Engineer: The target is a DUF4325 domain-containing protein from Gammaproteobacteria: MINIVIAKDFSKTPFGRYTTDSPNSAERFRRDFLVPAFKSGEQDVVVDFRGIAYGIGSSFLEEAFGGLVRKEGLAKSRLKGRLVIKSDMPFYKEQIEKFIDIAEPEAS

The starting nanobody, numbered sequentially along its chain, is: QLQLVESGGGLVQAGGSMRLSCAASGTDIPLYMGWHRQAPGKQRELVAKIMLASPTYDDSVKGRFTISRDNTKNTVYLQMNSLKVEDTAVYYCAARRNSYSEDLYWGQGTQVTVSS

Predicted starting complex, target first:
Amino acid sequence: MINIVIAKDFSKTPFGRYTTDSPNSAERFRRDFLVPAFKSGEQDVVVDFRGIAYGIGSSFLEEAFGGLVRKEGLAKSRLKGRLVIKSDMPFYKEQIEKFIDIAEPEAS
Amino acid sequence: QLQLVESGGGLVQAGGSMRLSCAASGTDIPLYMGWHRQAPGKQRELVAKIMLASPTYDDSVKGRFTISRDNTKNTVYLQMNSLKVEDTAVYYCAARRNSYSEDLYWGQGTQVTVSS
Repeated sequence: MINIVIAKDFSKTPFGRYTTDSPNSAERFRRDFLVPAFKSGEQDVVVDFRGIAYGIGSSFLEEAFGGLVRKEGLAKSRLKGRLVIKSDMPFYKEQIEKFIDIAEPEAS
Repeated sequence: QLQLVESGGGLVQAGGSMRLSCAASGTDIPLYMGWHRQAPGKQRELVAKIMLASPTYDDSVKGRFTISRDNTKNTVYLQMNSLKVEDTAVYYCAARRNSYSEDLYWGQGTQVTVSS
């Protein structure tokens, strides 16, 4: 089991899609945290949203998690079988699951 | 229980290079792995840490040291280039399982001596 506490391990203020928008962007979170976590073995990947300062927008969630399918080519079944979302609000989990479900691999 | 075993230390001339390794035992991959050092008469200080693939360096080593890890082997590396006499210290591997715990696991340390 790999536990990522966004507010402590990444940023209290995650923001933006791309590294050109913010150093605390979805692209960096996906690249530096999510991809290595999913590729390091077969254990569950826990992403904990508690403690963030201002909430996280849907564009961040789509780029970070939908981007696992679109940009990184990870299979949806592997993500859904291993990804665990912890939050005080079920909204983040619901959006993340939706973004993974609708995502399609981008043509390379 | 994580156990950490450092290797690769020794004597090197100033300007030289050295690579330290630290293997973590256990089934879990720690989120945090890192290197600290303690020079004679000084407090132990952070040198570099890596959270999954996200490295952070102390300013005194930035550009000279590179931390990396192989999560399939549960091993962290410290490549030290352009070594200076002030880099002489005992280097300790450290790991934290996750951020819910403040507990750090420590290795026994490996001596790095930089001579002029």

Analyst: All structures and effects on binding here are computed predictions, presumably reasonable but not measured.

Engineer: The first step is Ser54Tyr in the binder's CDR2, where serine hydrogen-bonds to target Arg28 and rests against Phe33. Good or bad for binding?

Analyst: Very bad, by prediction. No reliable pose emerges; perhaps the ring is too bulky to take serine's place. The start remains the running best.

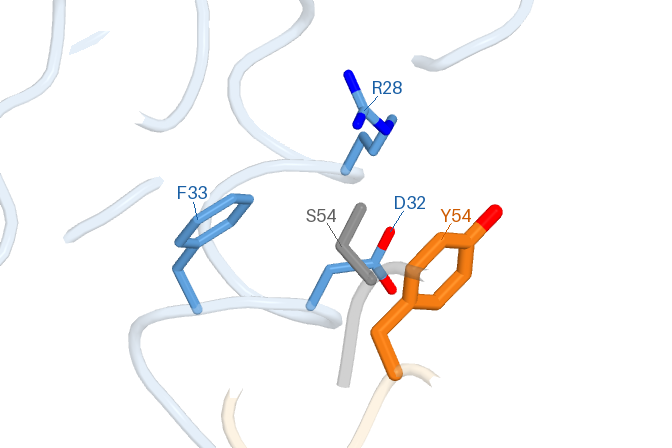
Ser54Tyr, with the old side chain gray, the new one orange, and target Arg28, Asp32 and Phe33 blue. In every panel, a dashed line is a polar contact in that particular model; the discussion ignores those that don't recur across predictions.

Engineer: Summarise the consequence of Ser54Thr, at the same contact with target Arg28 and Phe33.

Analyst: Greatly reduced predicted binding, with no dependable pose. Threonine keeps a hydroxyl, so its extra methyl may be what disturbs the fit.

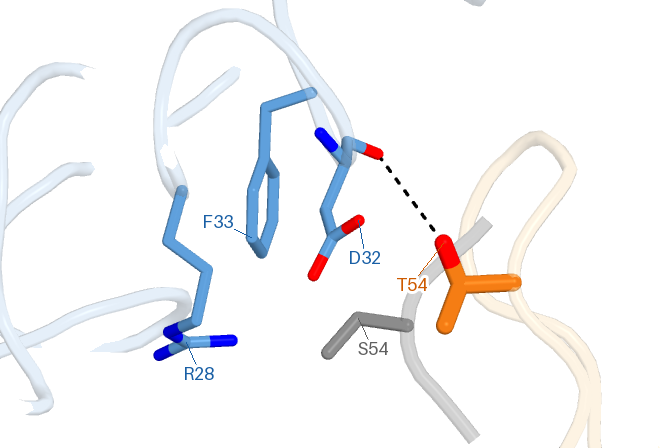
Ser54Thr beside target Arg28, Asp32 and Phe33.

Engineer: Binder Leu52, in CDR2, lies against target Ile4 and Phe33. Which direction does binding move with Leu52Lys?

Analyst: Sharply downward in the prediction. The binder's placement becomes uncertain, probably because burying a charge on this hydrophobic patch is costly.

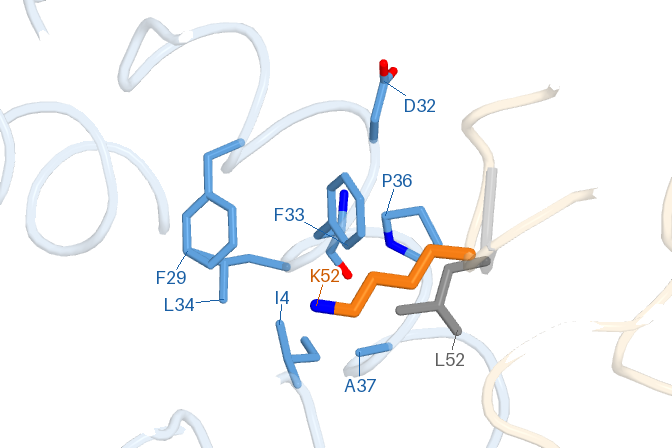
Leu52Lys laid onto the earlier design's pose, near target Ile4, Phe33, Pro36 and Ala37.

Engineer: Binder Leu31, in CDR1, touches target Asp9. Describe the change in predicted affinity from Leu31Lys.

Analyst: Predicted affinity falls. Lysine could in principle pair with that aspartate, but there is no trustworthy pose to show a salt bridge or explain the loss.

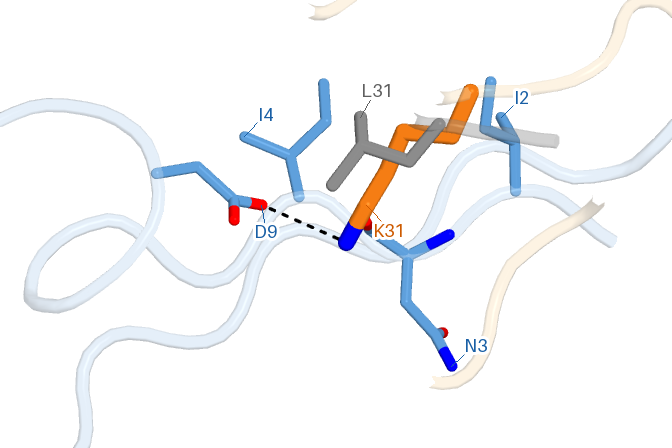
Leu31Lys with target Ile2, Asn3, Ile4 and Asp9.

Engineer: In CDR3, binder Tyr100 contacts target Asn3 and Val5 and hydrogen-bonds to Asp48. Is Tyr100Phe good or bad?

Analyst: It is predicted to be very bad, leaving the pose unresolved. Only the hydroxyl is removed, which suggests that its bond to Asp48 matters.

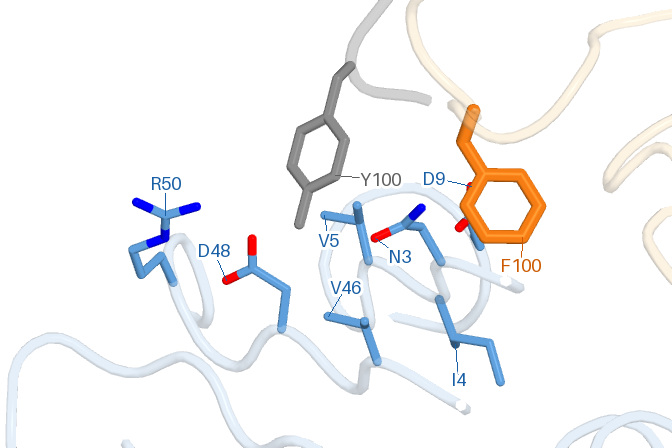
Tyr100Phe overlaid on the earlier design's pose, near target Asn3, Val5 and Asp48.

Engineer: Binder Ala53, in CDR2, touches target Asp32 and Pro36 and bonds backbone to backbone with Asp32. What is the consequence of Ala53Lys?

Analyst: Much weaker predicted binding. No convincing pose forms; a long side chain may hinder the close approach of the backbones, despite the acid nearby.

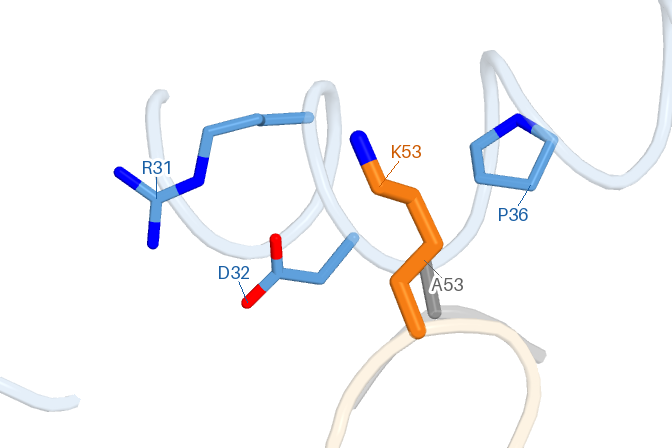
Ala53Lys beside target Arg31, Asp32 and Pro36.

Engineer: Binder Met51, also in CDR2, sits against target Asp9 and Phe33. Which way does binding move with Met51Ile?

Analyst: Upward, by prediction, making this the running best. Isoleucine keeps both contacts, and binder Leu52 now also reaches target Pro36 and Ala37. Binder Leu31 leaves target Asp9, and framework Asn71 leaves target Ser40. The less flexible, branched side chain may seat CDR2 better on the hydrophobic patch.

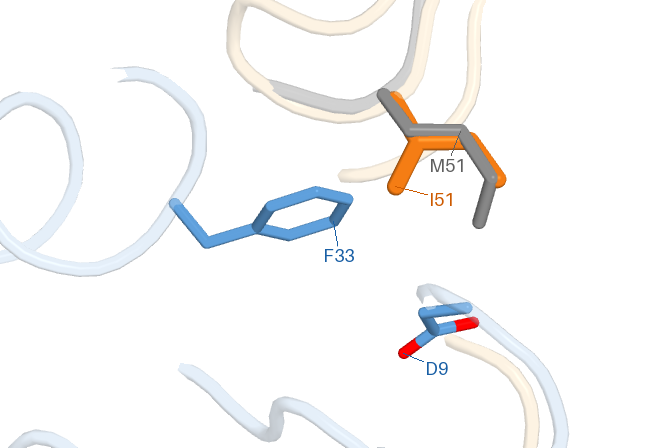
Met51Ile against target Asp9 and Phe33.

Engineer: With Met51Ile carried forward, how does predicted affinity change with Asn98Asp? That CDR3 asparagine touches target Asn3.

Analyst: Predicted affinity rises, and the mutation joins the running best. Aspartate keeps the contact and adds a hydrogen bond to Asn3, while binder Leu31 picks up target Ile2. The carboxylate is plausibly a better acceptor for the target's amide.

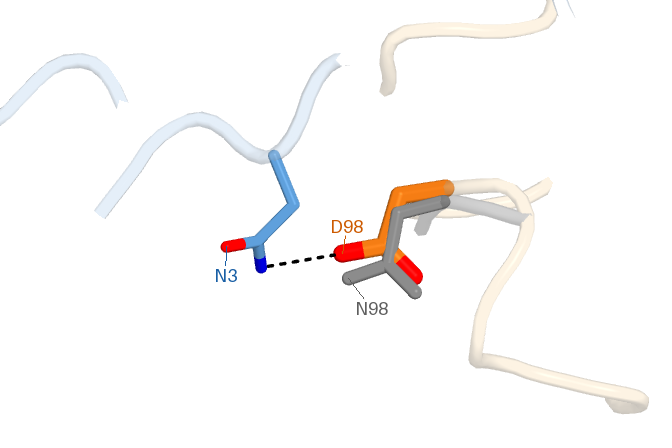
Asn98Asp next to target Asn3.

Engineer: Good or bad: Ala53Arg, where alanine has the backbone bond to target Asp32 and touches Pro36?

Analyst: Bad, as modelled. Arginine keeps those contacts and adds a hydrogen bond to the backbone of target Arg31. However, binder Leu52 loses target Ala37 and binder Ser54 loses target Asp32, so accommodating it may cost its neighbours more than the new bond returns.

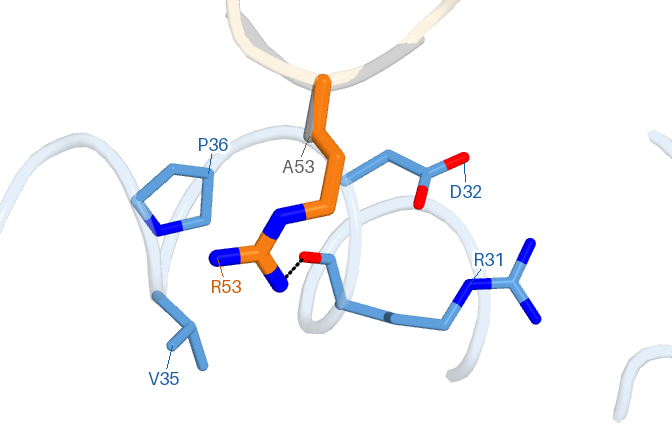
Ala53Arg with target Arg31, Asp32, Val35 and Pro36.

Engineer: Summarise the effect of Tyr100Lys, replacing the tyrosine that meets target Asn3, Val5 and Asp48.

Analyst: Greatly reduced predicted binding. Lysine still touches Asn3 and forms a salt bridge with Asp48, but gives up Val5 and sits near the positive target residues Arg50 and Lys86. Binder Leu31 and Ser54 also lose contacts, though Ser99 gains a backbone hydrogen bond to target Lys8. Repulsion and lost ring packing probably outweigh the gains.

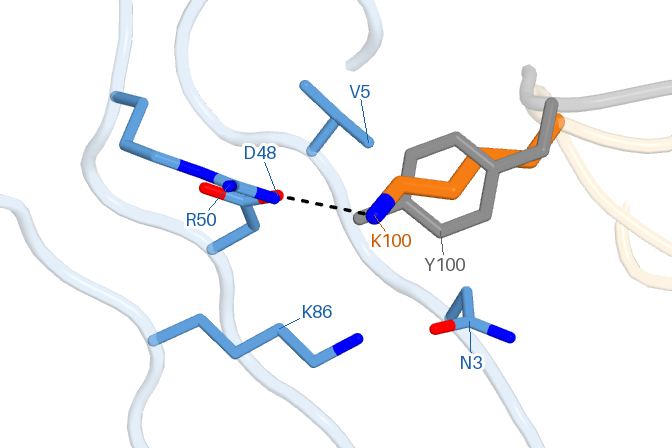
Tyr100Lys among target Asn3, Val5, Asp48, Arg50 and Lys86.

Engineer: Binder Asp28, in CDR1, only grazes target Gln43. Which direction does binding move with Asp28Thr?

Analyst: Nowhere; predicted binding stays about flat, and the running best keeps aspartate. Threonine makes no lasting target contact, suggesting that this peripheral position contributes little.

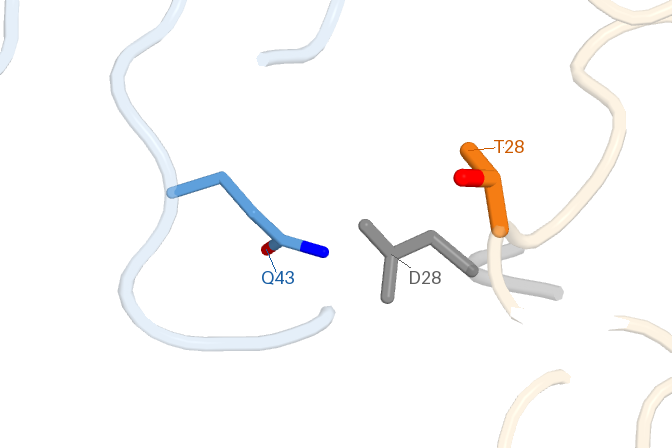
Asp28Thr near target Gln43.

Engineer: Binder Ser99, in CDR3, nestles against target Val5 and Lys8 and hydrogen-bonds to Asp9. Describe the change with Ser99Asp.

Analyst: Predicted affinity falls steeply, and the pose is uncertain. A likely cause is that a hydrogen-bond donor becomes a negative charge facing Asp9.

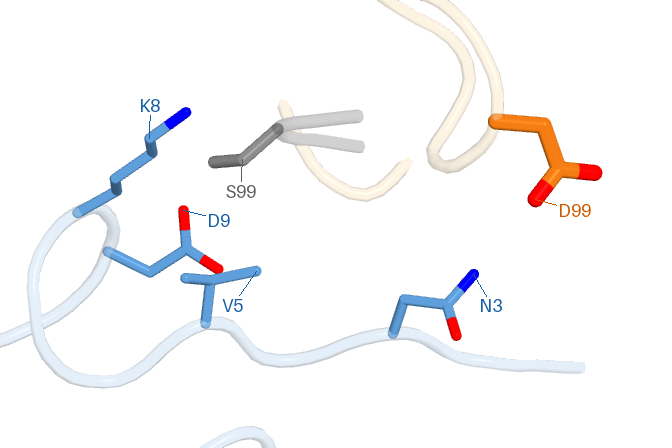
Ser99Asp laid onto the earlier design's pose, near target Val5, Lys8 and Asp9.

Engineer: Binder Leu52 now covers target Ile4, Phe33, Pro36 and Ala37. Is Leu52Asp good or bad?

Analyst: Very bad in the prediction, with no credible placement of the binder. Both charges fare poorly here, which points to a need for nonpolar packing.

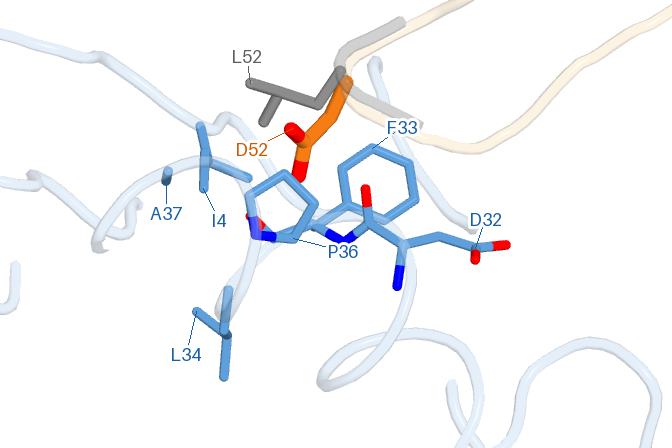
Leu52Asp overlaid on the earlier design's pose, near target Ile4, Phe33, Pro36 and Ala37.

Engineer: Binder Ser54 bonds to target Arg28 and now touches both Asp32 and Phe33. What is the consequence of Ser54Arg?

Analyst: Predicted binding is much reduced. Without a reliable pose the cause is uncertain, but added bulk and a positive charge beside Arg28 are both plausible.

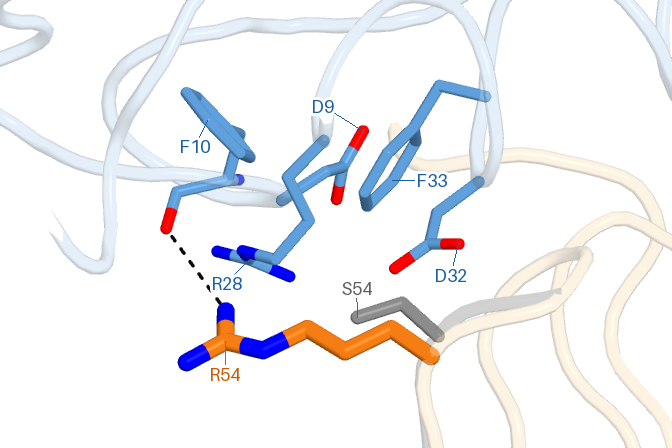
Ser54Arg with target Arg28, Asp32 and Phe33.

Engineer: Which way does binding move with Ala53Val, at the contact with target Asp32 and Pro36?

Analyst: Far downward, as computed. Valine touches both residues, but the backbone bond to Asp32 disappears, and binder Leu31 loses target Ile2. Branching so near the main chain may hold the backbones apart. Each larger residue tried here does worse than alanine.

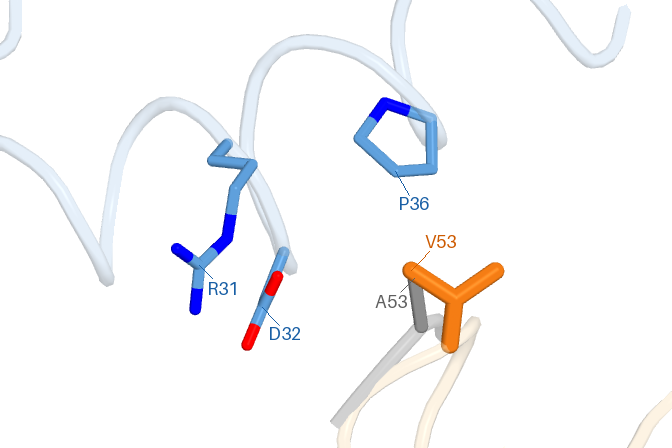
Ala53Val beside target Arg31, Asp32 and Pro36.

Engineer: Describe the change from Ser54Tyr on the current running best, where serine meets target Arg28, Asp32 and Phe33.

Analyst: Predicted affinity falls. This time there is a pose, with the ring against target Phe10, Arg28, Asp32 and Phe33, but the hydrogen bond to Arg28 is gone. Broader packing apparently cannot replace serine's compact polar fit.

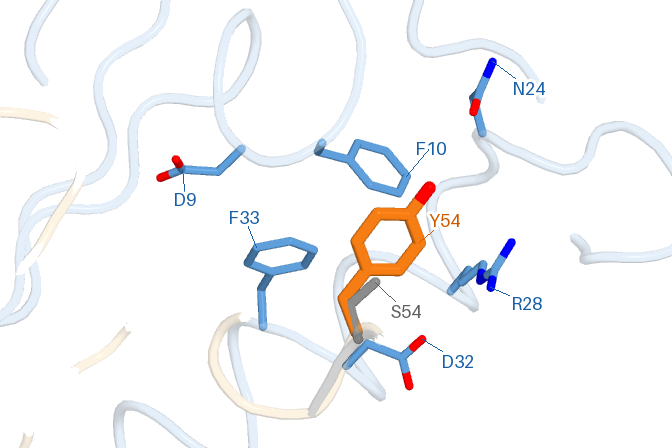
Ser54Tyr among target Phe10, Arg28, Asp32 and Phe33.

Engineer: Binder Pro30, in CDR1, has no consistent contact with the target. Good or bad: Pro30Val?

Analyst: Good, by prediction, so it enters the running best. Valine makes no consistent contact either, and binder Ala53 loses its touch on target Pro36. The contacts do not explain the gain; removing proline may let the loop settle differently.

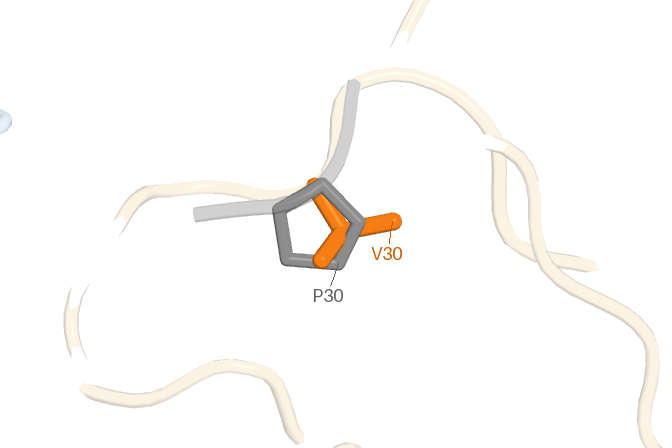
Pro30Val, with no target residue close enough to be drawn.

Engineer: On that background, summarise the effect of Ser99Asp. Serine still touches target Val5 and Lys8 and bonds to Asp9.

Analyst: Greatly reduced predicted binding. Aspartate keeps the packing and forms a salt bridge with Lys8, but lies close to the negative Asp9. Binder Arg96 approaches the like-charged target Lys8, binder Asp98 loses its bond to target Asn3, and Leu52 and Ser54 in CDR2 shed contacts. Trading the Asp9 bond for repulsion probably unsettles the wider interface.

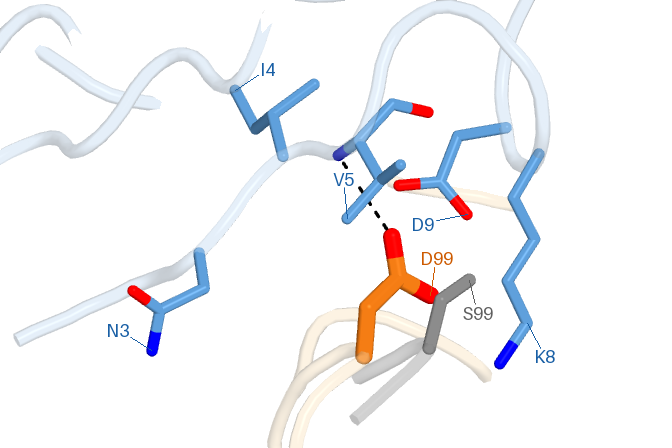
Ser99Asp with target Asn3, Val5, Lys8 and Asp9.

Engineer: Which design comes out best overall?

Analyst: Pro30Val/Met51Ile/Asn98Asp, which is predicted to bind far better than the start and has a confidently modelled interface: QLQLVESGGGLVQAGGSMRLSCAASGTDIVLYMGWHRQAPGKQRELVAKIILASPTYDDSVKGRFTISRDNTKNTVYLQMNSLKVEDTAVYYCAARRDSYSEDLYWGQGTQVTVSS

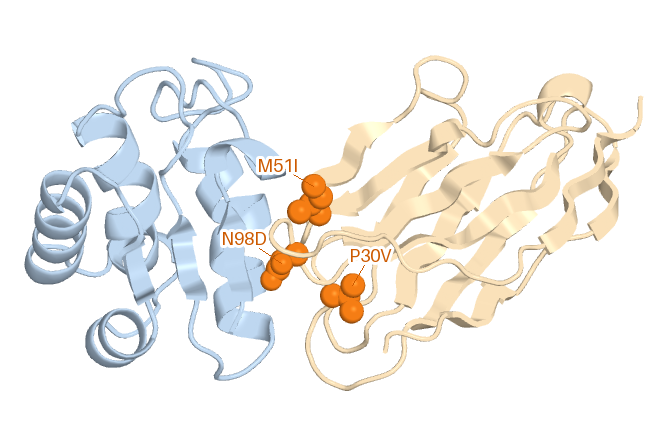
The whole final complex, with the target pale blue, the binder pale orange and the side chains that differ from the start as orange spheres.

Engineer: What does this target want from a binder?

Analyst: The predictions favor a grip shared by CDR2 and CDR3. In CDR2, that means isoleucine at 51 against target Asp9 and Phe33, and hydrophobic leucine at 52 over Ile4, Phe33, Pro36 and Ala37. Small residues follow: alanine at 53 for the backbone bond to target Asp32, and serine at 54 for the bond to target Arg28.

In CDR3, they favor matched hydrogen bonds: aspartate at 98 to target Asn3, serine at 99 to target Asp9, and tyrosine at 100 to target Asp48, with its ring against the strand bearing Asn3 and Val5. In CDR1, valine is preferred to proline at 30, and position 28 tolerates threonine.

They disfavor charge at binder position 52, larger side chains at 53 or 54, lysine at 31, aspartate at 99, and loss of the hydroxyl or ring at 100. A new salt bridge appears to be a poor trade where it also brings like charges together.